The site on the tRNA splicing endonuclease of Metallosphaera yellowstonensis posed a problem of mixed chemistry. Its helices and loops placed leucine, isoleucine, proline and tyrosine among charged groups and asparagines, so a binder had to cover nonpolar surface while accommodating the polar atoms around it.

Target sequence: MIETDLSHYLINLTSVKEGHYDDIVSKIIDGRIDEITDRLTELATNEENGWNKLVVYLDLRMRGKRLANSNIPNVVSVVDRSDKPTTFVMIASETRPINLVRLIKLLDLSKSLGVNVVLAIVDKYGDVTYYSLEEINLLK

Starting antibody Fv: VH: QVQLVQSGAEVKKPGSSVKVSCKASGYTFTSYYINWVRQAPGQGLEWMGEIDPKDGDTYYNEKFKAKATITADKSTSTAYMELSSLRSEDTAVYYCARGNPDNPGALYYWGQGTTVTVSS VL: DIQMTQSPSSLSASVGDRVTITCRASQDVYGFFNWYQQKPGKAPKLLIYYDDDLQSGVPSRFSGSGSGTDFTFTISSLQPEDIATYFCQQSIYLPGTFGGGTKVEIK

Here is the predicted structure of the unmutated complex.
């Protein structure tokens, strides 16, 4: 598989509801929580790890990052000005074990796409700590 | 709570068309893609295409691009699929299904299916 | 299009048996691999997504595993209500594609 074809496929998948999180985040920043109560409930009940994902999305937005839905469970994409993924941010909670098999699969995909991987750990207060991850080959 | 309710069974003659509806409830209709999947009698599943109900943007499986037209009506929270120039091989059960934003290709919720029978 | 080779096409097993179904994708799908159950006359139901994650409300006797192109679905102890046809699906490439199905019966 060539990088161009896979990147195009991921772009098609990530076109789904970038505005879903952007609209929620915009209203949180503006103090308009009452306008999105149903959306927050839907996110909390219908999306895997939705609350922690929103927390990380908000934190990255406040740091000036361009974001998109990665179409990968528990992952947010940082994208460049062309909306191409540059970093996959896997979301984990301080109180839950990390699924190593899922992380390895993410690292495999990221290598194929030339995309960085970051692990975001959300604590019980909603503070986020970021760790950069990469596969290294010590036999060379 | 998420519910997709499809229109009833149809019996059609070759050369005609049919429009199947899929009414969504229990969630924000414009936040999730609606997918259409077909299943011919005794056979497996084939993904036909999808629509973003927010703006009407569609993507089709090339196999069905000349056969199917997918639309959505935000005001009634209803998606539609129209099949044109019906042939006997179009006899199948047609499902609408919904994914999630972070995994839209996985189909988390399904309609009950609409049987379309094409016979002379 | 990604070809999905699912086997066996059918199987018959006793209540309590371990049942294993395999599926091979024609190229790497990076864990974007899902499993569905379809009971006669009913719509498919998602059981497992992203290779090994159980959908809410799915019994723990169902599991998935695999890597690259080779994926396995397991029922650890077959129950009478598990009579169904099971389908694998890859969901990273458009069009998403399904395996041919495995019909599971109780003997």
């Amino acid at each position: 598989m060539i990088e161009t074809d896979l990147s195009h496929y991921l772009i098609n998948l990530t076109s789904v509801k970038e505005g879903h999180y952007d609209d929620i985040v915009s209203k949180i920043i503006d103090g308009r929580i009452d306008e999105i109560t149903d959306r927050l409930t839907e996110l909390a009940t219908n999306e895997e790890n939705g609350w922690n994902k929103l927390v990380v999305y908000l934190d990255l937005r406040m740091r000036g990052k361009r974001l998109a839905n990665s179409n990968i469970p528990n992952v947010v994409s940082v994208v460049d000005r062309s909306d191409k993924p540059t970093t996959f941010v896997m979301i984990a909670s301080e109180t839950r074990p990390i699924n190593l098999v899922r992380l390895i699969k993410l690292l495999d995909l990221s290598k194929s796409l030339g995309v960085n991987v970051v692990l975001a750990i959300v604590d019980k207060y909603g503070d986020v700590t970021y760790y950069s991850l990469e596969e290294i080959n010590l036999l060379k | 709570q998420v519910q997709l309710v499809q229109s009833g069974a149809e019996v059609k003659k070759p050369g005609s068309s049919v429009k199947v509806s899929c009414k969504a409830s229990g969630y924000t209709f414009t936040s999730y893609y609606i997918n259409w999947v077909r299943q011919a009698p005794g056979q497996g599943l084939e993904w036909m295409g999808e629509i973003d109900p927010k703006d009407g943007d569609t993507y089709y499986n090339e196999k069905f691009k000349a056969k199917a037209t997918i639309t959505a009506d935000k005001s009634t929270s209803t998606a539609y699929m129209e099949l044109s120039s019906l042939r006997s091989e179009d006899t199948a059960v047609y499902y609408c299904a919904r994914g999630n934003p972070d995994n839209p290709g996985a189909l988390y919720y399904w309609g009950q299916g609409t049987t379309v029978t094409v016979s002379s | 299009d990604i070809q999905m080779t699912q086997s066996p096409s059918s199987l018959s097993a006793s209540v309590g048996d371990r049942v294993t179904i395999t599926c091979r994708a024609s190229q790497d799908v990076y864990g974007f691999f899902n499993w569905y159950q379809q009971k006669p006359g009913k719509a498919p139901k998602l059981l497992i997504y992203y290779d090994d994650d159980l959908q809410s409300g799915v019994p723990s006797r169902f599991s998935g595993s695999g890597s690259g192109t080779d994926f396995t679905f397991t029922i650890s102890s077959l129950q009478p209500e598990d009579i169904a046809t099971y389908f694998c699906q890859q969901s990273i490439y458009l069009p998403g594609t399904f395996g041919g199905g495995t019909k599971v019966e109780i003997k």

All structures and changes in binding were computed with a model that rated predicted interfaces; none was measured. Numbering was sequential along each chain, with antibody residues marked heavy or light and all others belonging to the target. Each candidate was made from the best design so far, the incumbent, and compared with it.

The first candidate combined heavy Asn103Thr and heavy Gly105Asn in CDR-H3, and it outperformed the starting design in silico. Heavy Asn103 had only grazed target Asn71 and Pro73, whereas the compact, branched threonine rested against both and against Ile72. Heavy Gly105 had lacked a steady partner. Its replacement hydrogen-bonded to target Asn12 and Ser15, lay against Asn71 and bonded to that residue through its backbone. A closer fit of the loop probably explained the gain, although neither swap was tested alone. Both were carried forward.

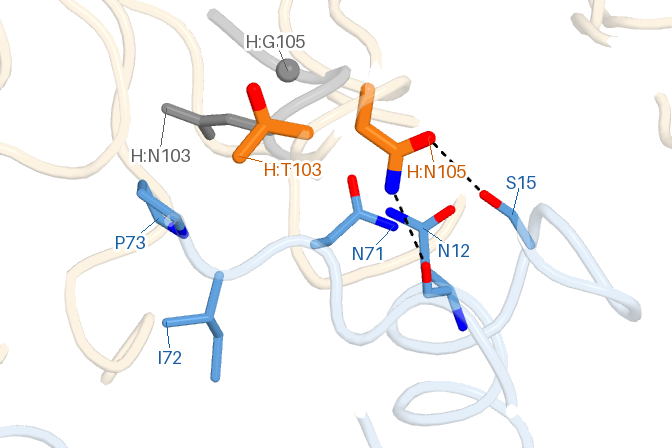
Heavy Asn103Thr and Gly105Asn beside target Asn12, Ser15, Asn71, Ile72 and Pro73, with old side chains gray, new ones orange and target residues blue. These views use one predicted model apiece and draw its polar contacts as dashes; the text counts only contacts that most of the models share.

Heavy Asp52Tyr in CDR-H2, light Asp51Leu in CDR-L2 and light Leu94Lys in CDR-L3 were together predicted to stabilize the complex. Heavy Asp52 had no persistent contact in the incumbent, while the tyrosine lay against target Lys17. Light Leu51 replaced a salt bridge to target Lys105 with packing, and neighboring light Tyr50 gained packing and a backbone hydrogen bond to the same lysine. Light Lys94 only brushed target Asn12 and Val16, where the leucine had rested on Asn12. Covering the hydrocarbon stems of the target lysines may have helped, but no single swap could be credited. All three entered the incumbent.

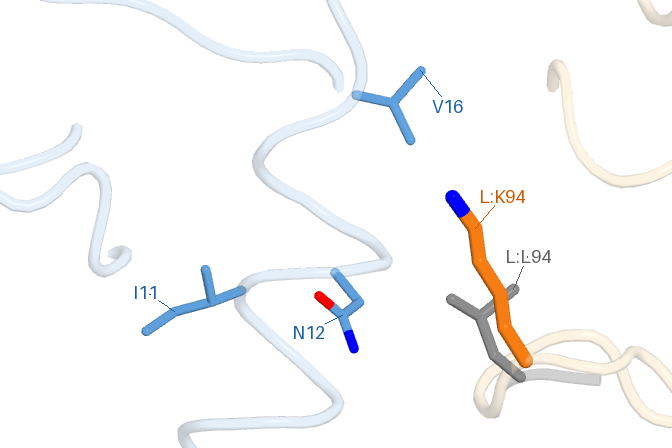
Light Leu94Lys with target Ile11, Asn12 and Val16.

A candidate carrying heavy Tyr27Thr, Tyr52Gln and Asp102Thr, one in each heavy CDR, was far inferior by the score. It could not be placed reliably on the target, so only the old contacts offered clues. Heavy Tyr27 had scarcely reached target Glu42, and heavy Tyr52 had covered Lys17. Heavy Asp102 had formed a salt bridge with target Lys53, packed against Pro73 and bonded to the backbones of Asn71 and Asn74. Losing this well-connected carboxylate was a plausible cause, though an unproven one, and the swaps were discarded.

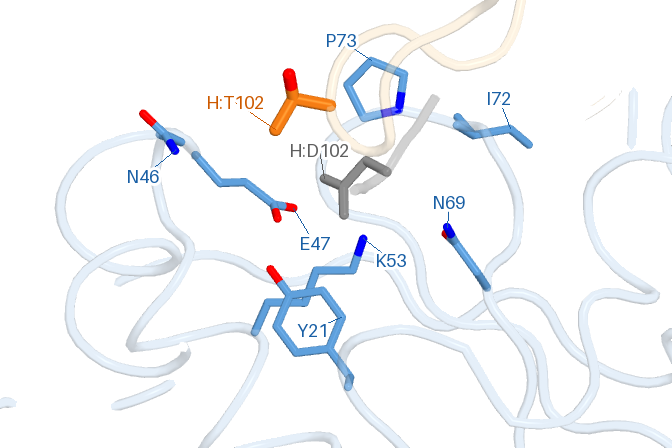
Heavy Asp102Thr amid target residues including Glu47, Lys53, Asn69 and Pro73.

Heavy Thr28Val in CDR-H1 was predicted to be harmless, without offering a gain. Both side chains, which are similar in shape, leaned on target Arg39, suggesting that the hydroxyl mattered little. The incumbent kept threonine.

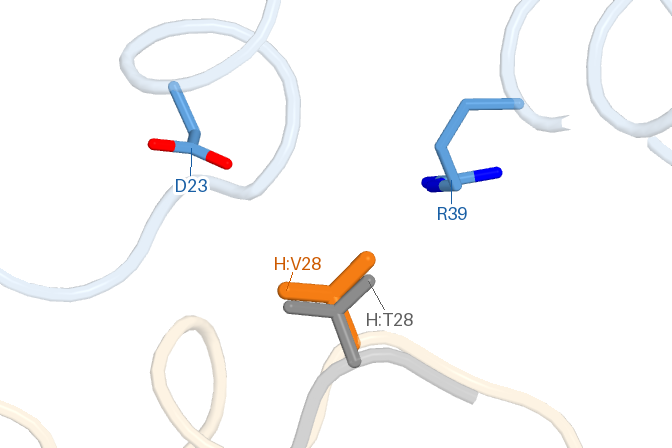
Heavy Thr28Val near target Asp23 and Arg39.

Heavy Asn105Lys in CDR-H3 performed about as well as the incumbent in silico. Lysine preserved the packing and backbone hydrogen bond to target Asn71, and its longer chain also reached Val16. Elsewhere, heavy Thr28 gained hydrogen bonds to target Glu42 while heavy Tyr32 lost its hold on His20. These changes may have offset one another, and asparagine stayed.

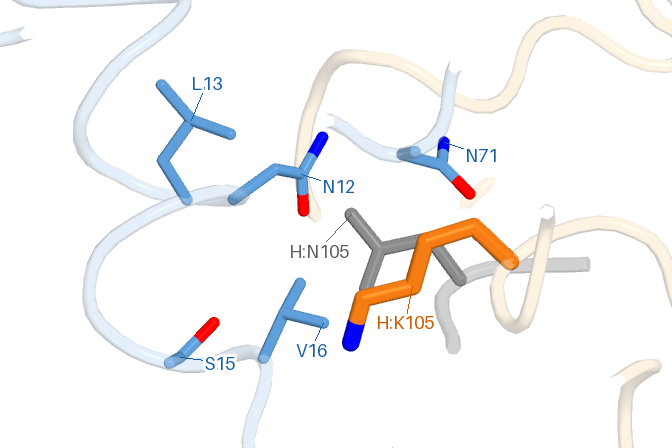
Heavy Asn105Lys with target Asn12, Leu13, Ser15, Val16 and Asn71.

Light Tyr30Arg, Tyr50Phe and Ile92Leu, spread across the three light CDRs, left the predicted stability essentially unchanged. Light Arg30 exchanged the ring's packing on target Leu109 and Ser112 for a hydrogen bond to the Ser112 backbone. Light Phe50 retained the contacts with target Ile72, Pro73 and Lys105 and added Leu109, so those contacts did not appear to need a hydroxyl. Light Leu92 settled against target Leu13, which isoleucine had only skimmed. Packing gained at two positions may have balanced packing lost at the third. None of the swaps was adopted.

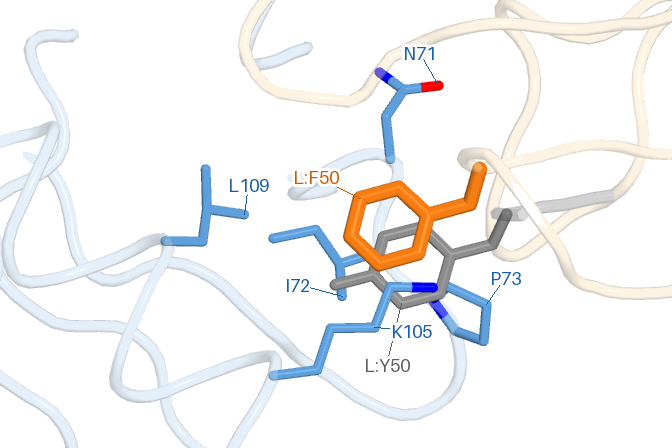
Light Tyr50Phe beside target Asn71, Ile72, Pro73, Lys105 and Leu109.

Light Tyr93Ala in CDR-L3 was predicted to be helpful. Alanine still touched target Tyr9, as the much larger ring had. Across the interface, heavy Tyr32 and Tyr33 gained contacts with target Glu18, while heavy Asp102 lost a backbone hydrogen bond to Asn71. Removing bulk may have let the antibody seat differently, but the local contact alone did not explain the gain. This candidate became the incumbent.

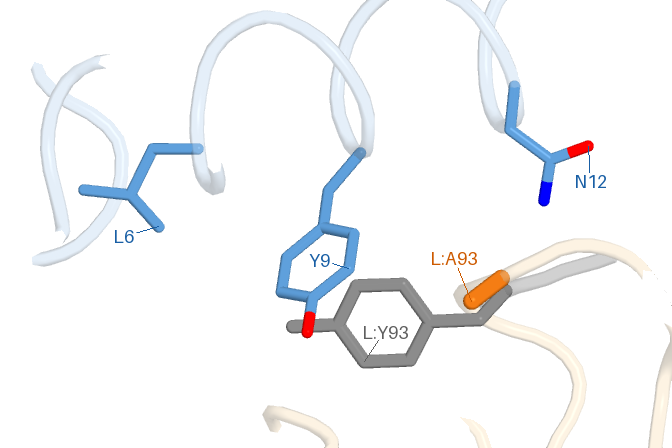
Light Tyr93Ala near target Leu6, Tyr9 and Asn12.

With light Tyr30Phe in CDR-L1, the next candidate was about level with the incumbent by the score. Either ring lay against target Leu6, Tyr9 and Ser112, with phenylalanine contacting Leu113 in place of Leu109. This largely nonpolar helical patch seemed indifferent to the hydroxyl, and tyrosine was retained.

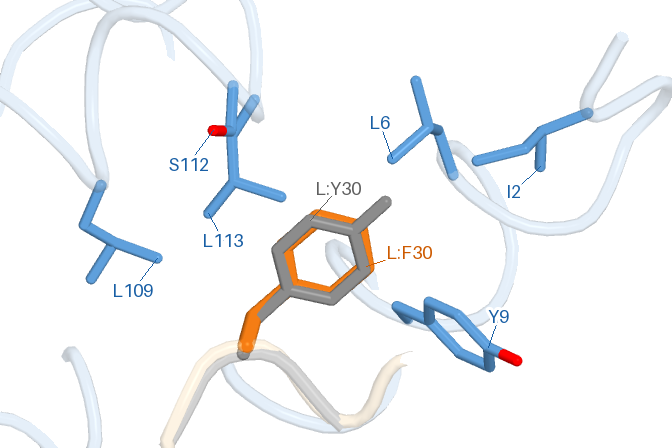
Light Tyr30Phe among target Leu6, Tyr9, Leu109, Ser112 and Leu113.

Heavy Asn105Ile underperformed in silico. Asparagine had bonded to the backbone of target Asn12 and held Asn71 through packing and a backbone hydrogen bond, whereas isoleucine made only glancing contact with Asn12. Adjacent heavy Thr103 and Pro104 also lost packing. Because lysine had been tolerated here, size alone was an unlikely cause. More probably, a nonpolar side chain branched close to the backbone disturbed the loop's fit against target Asn71. The swap was rejected.

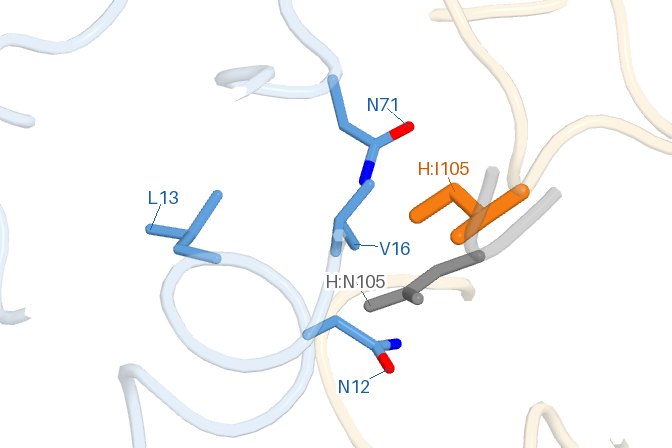
Heavy Asn105Ile with target Asn12, Leu13, Val16 and Asn71.

Heavy Ser31Thr in CDR-H1 was predicted to be neutral. Serine had sat at the fringe of the target loop from Lys17 to Gly19, and threonine formed a backbone-to-backbone hydrogen bond with Gly19. The added bond brought no evident advantage, perhaps because it merely replaced one to water, and serine remained.

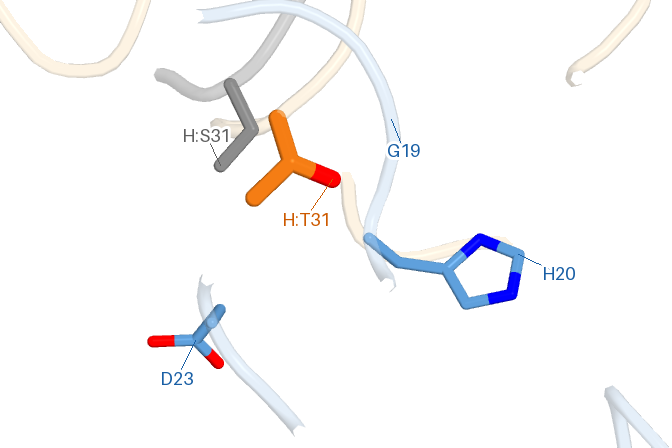
Heavy Ser31Thr beside target Gly19, His20 and Asp23.

Light Asp53Glu in CDR-L2 made no clear difference in silico. The longer acid kept the salt bridge to target Arg102 and also touched Pro73. Either length apparently served the charge pair, so the incumbent was unchanged.

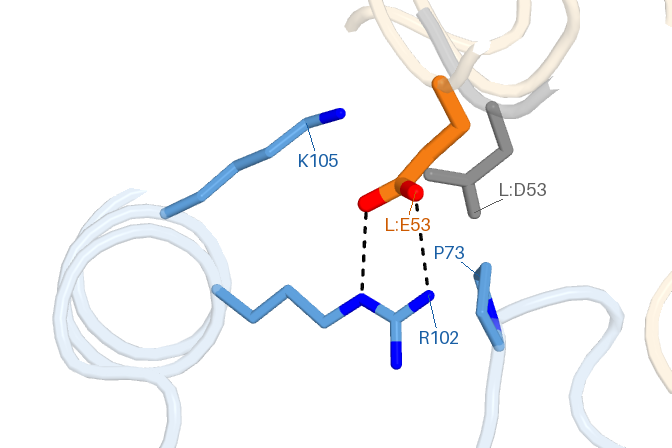
Light Asp53Glu near target Pro73, Arg102 and Lys105.

The combination of heavy Tyr52Asp, heavy Thr103Gln and light Leu51Glu was predicted to destabilize the complex severely. The antibody shifted on the target, and heavy Gln103 kept none of threonine's packing on target Asn71, Ile72 and Pro73. Heavy Asp52 hardly reached target Lys17, and heavy Tyr32 and Tyr33 lost Glu18. Light Glu51 traded packing on target Lys105 for a salt bridge. The longer glutamine may have fitted poorly where threonine had nestled, but its effect was not separated from the others. The candidate was dropped.

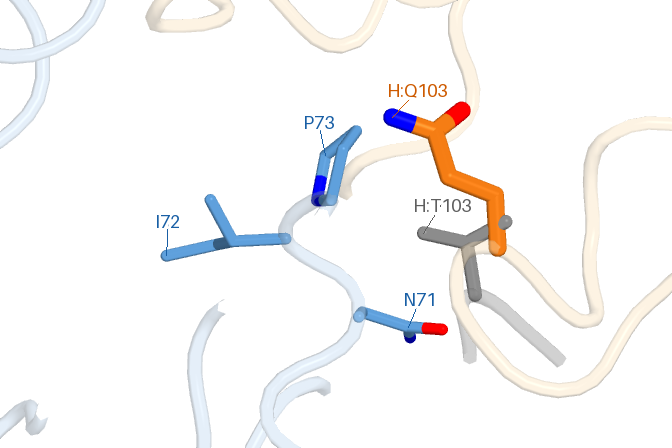
Heavy Thr103Gln with target Asn71, Ile72 and Pro73.

Tested alone, heavy Tyr52Asp roughly matched the incumbent by the score. Tyrosine had covered target Lys17 and bonded to its backbone, while aspartate packed against that lysine, formed a salt bridge with it and hydrogen-bonded to His20. The preceding loss therefore probably involved heavy Gln103, light Glu51 or the combination. The result also cast doubt on heavy Tyr52 as the source of the earlier three-swap gain, although the background had since changed. Tyrosine stayed.

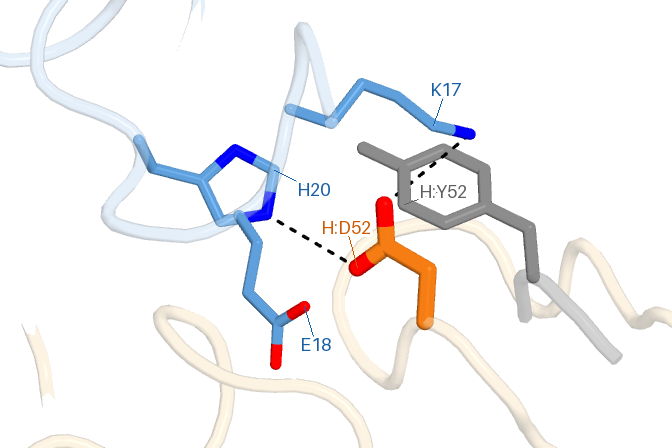
Heavy Tyr52Asp beside target Lys17, Glu18 and His20.

Pairing heavy Tyr33Gly in CDR-H1 with light Tyr50Asp in CDR-L2 gave a candidate that greatly underperformed in silico. No dependable bound arrangement emerged. In the incumbent, heavy Tyr33 had lain against target Glu18, and light Tyr50 had covered Ile72, Pro73 and Lys105. Glycine offered no side chain for packing, and aspartate would have brought a charge to a partly nonpolar patch. Either loss of a ring could have been responsible, and neither swap was kept.

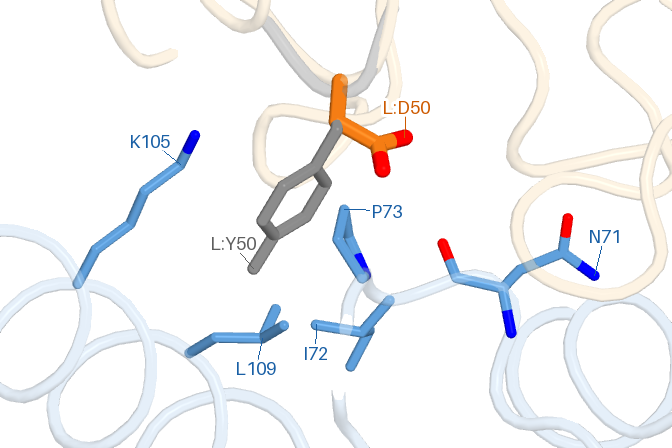
Light Tyr50Asp laid onto the earlier design's pose, with target Asn71, Ile72, Pro73, Lys105 and Leu109.

Heavy Tyr32Leu in CDR-H1 and light Asp52Ser in CDR-L2 were jointly predicted to be harmless. Leucine kept the ring's contact with target His20 but not Glu18, and serine replaced a salt bridge to Lys105 with a hydrogen bond. Heavy Tyr33 moved its contacts from target Glu18 to Val16 and Lys17, which may have compensated. The incumbent stood.

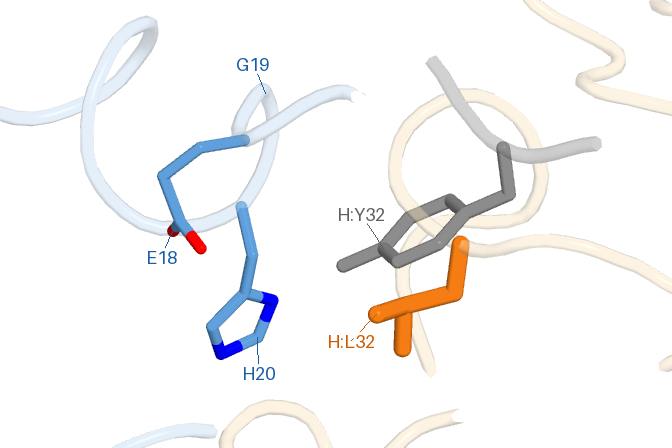
Heavy Tyr32Leu near target Glu18, Gly19 and His20.

The best design overall carried heavy Asp52Tyr, Asn103Thr and Gly105Asn with light Asp51Leu, Tyr93Ala and Leu94Lys. It was far superior to the start by the score, and its interface was predicted with confidence.

Final sequence: VH: QVQLVQSGAEVKKPGSSVKVSCKASGYTFTSYYINWVRQAPGQGLEWMGEIYPKDGDTYYNEKFKAKATITADKSTSTAYMELSSLRSEDTAVYYCARGNPDTPNALYYWGQGTTVTVSS VL: DIQMTQSPSSLSASVGDRVTITCRASQDVYGFFNWYQQKPGKAPKLLIYYLDDLQSGVPSRFSGSGSGTDFTFTISSLQPEDIATYFCQQSIAKPGTFGGGTKVEIK

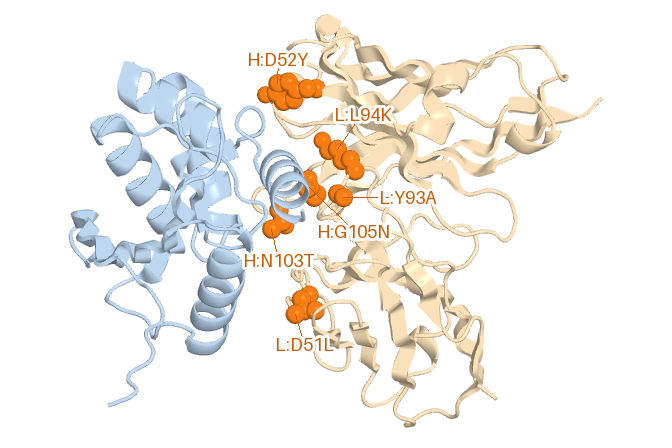
The whole final complex, with the target pale blue, the binder pale orange and side chains that differ from the start as orange spheres.

Taken together, the predictions favored a CDR-H3 fitted closely to the target loop from Asn69 to Pro73. That meant an acid at heavy 102 facing target Lys53, a compact threonine at heavy 103, and a residue at heavy 105 that kept contact with Asn71, as asparagine and lysine did. The favored designs also placed aromatic rings at light 30, 32 and 50 over the nonpolar surface around target Tyr9, Leu13, Ile72 and Leu109, and at heavy 33 against Glu18, although the need for each ring was not isolated. A small side chain at light 93 was the only gain traced to a single swap.

Around the target's basic residues, the predictions accepted tyrosine or aspartate at heavy 52 for Lys17 and either acid at light 53 for Arg102, while the best design met Lys105 with leucine at light 51 and aspartate at light 52. They argued against isoleucine at heavy 105 and, on the evidence of combined swaps only, against removing the heavy 102 acid, pairing glutamine at heavy 103 with glutamate at light 51, or stripping the rings from heavy 33 and light 50.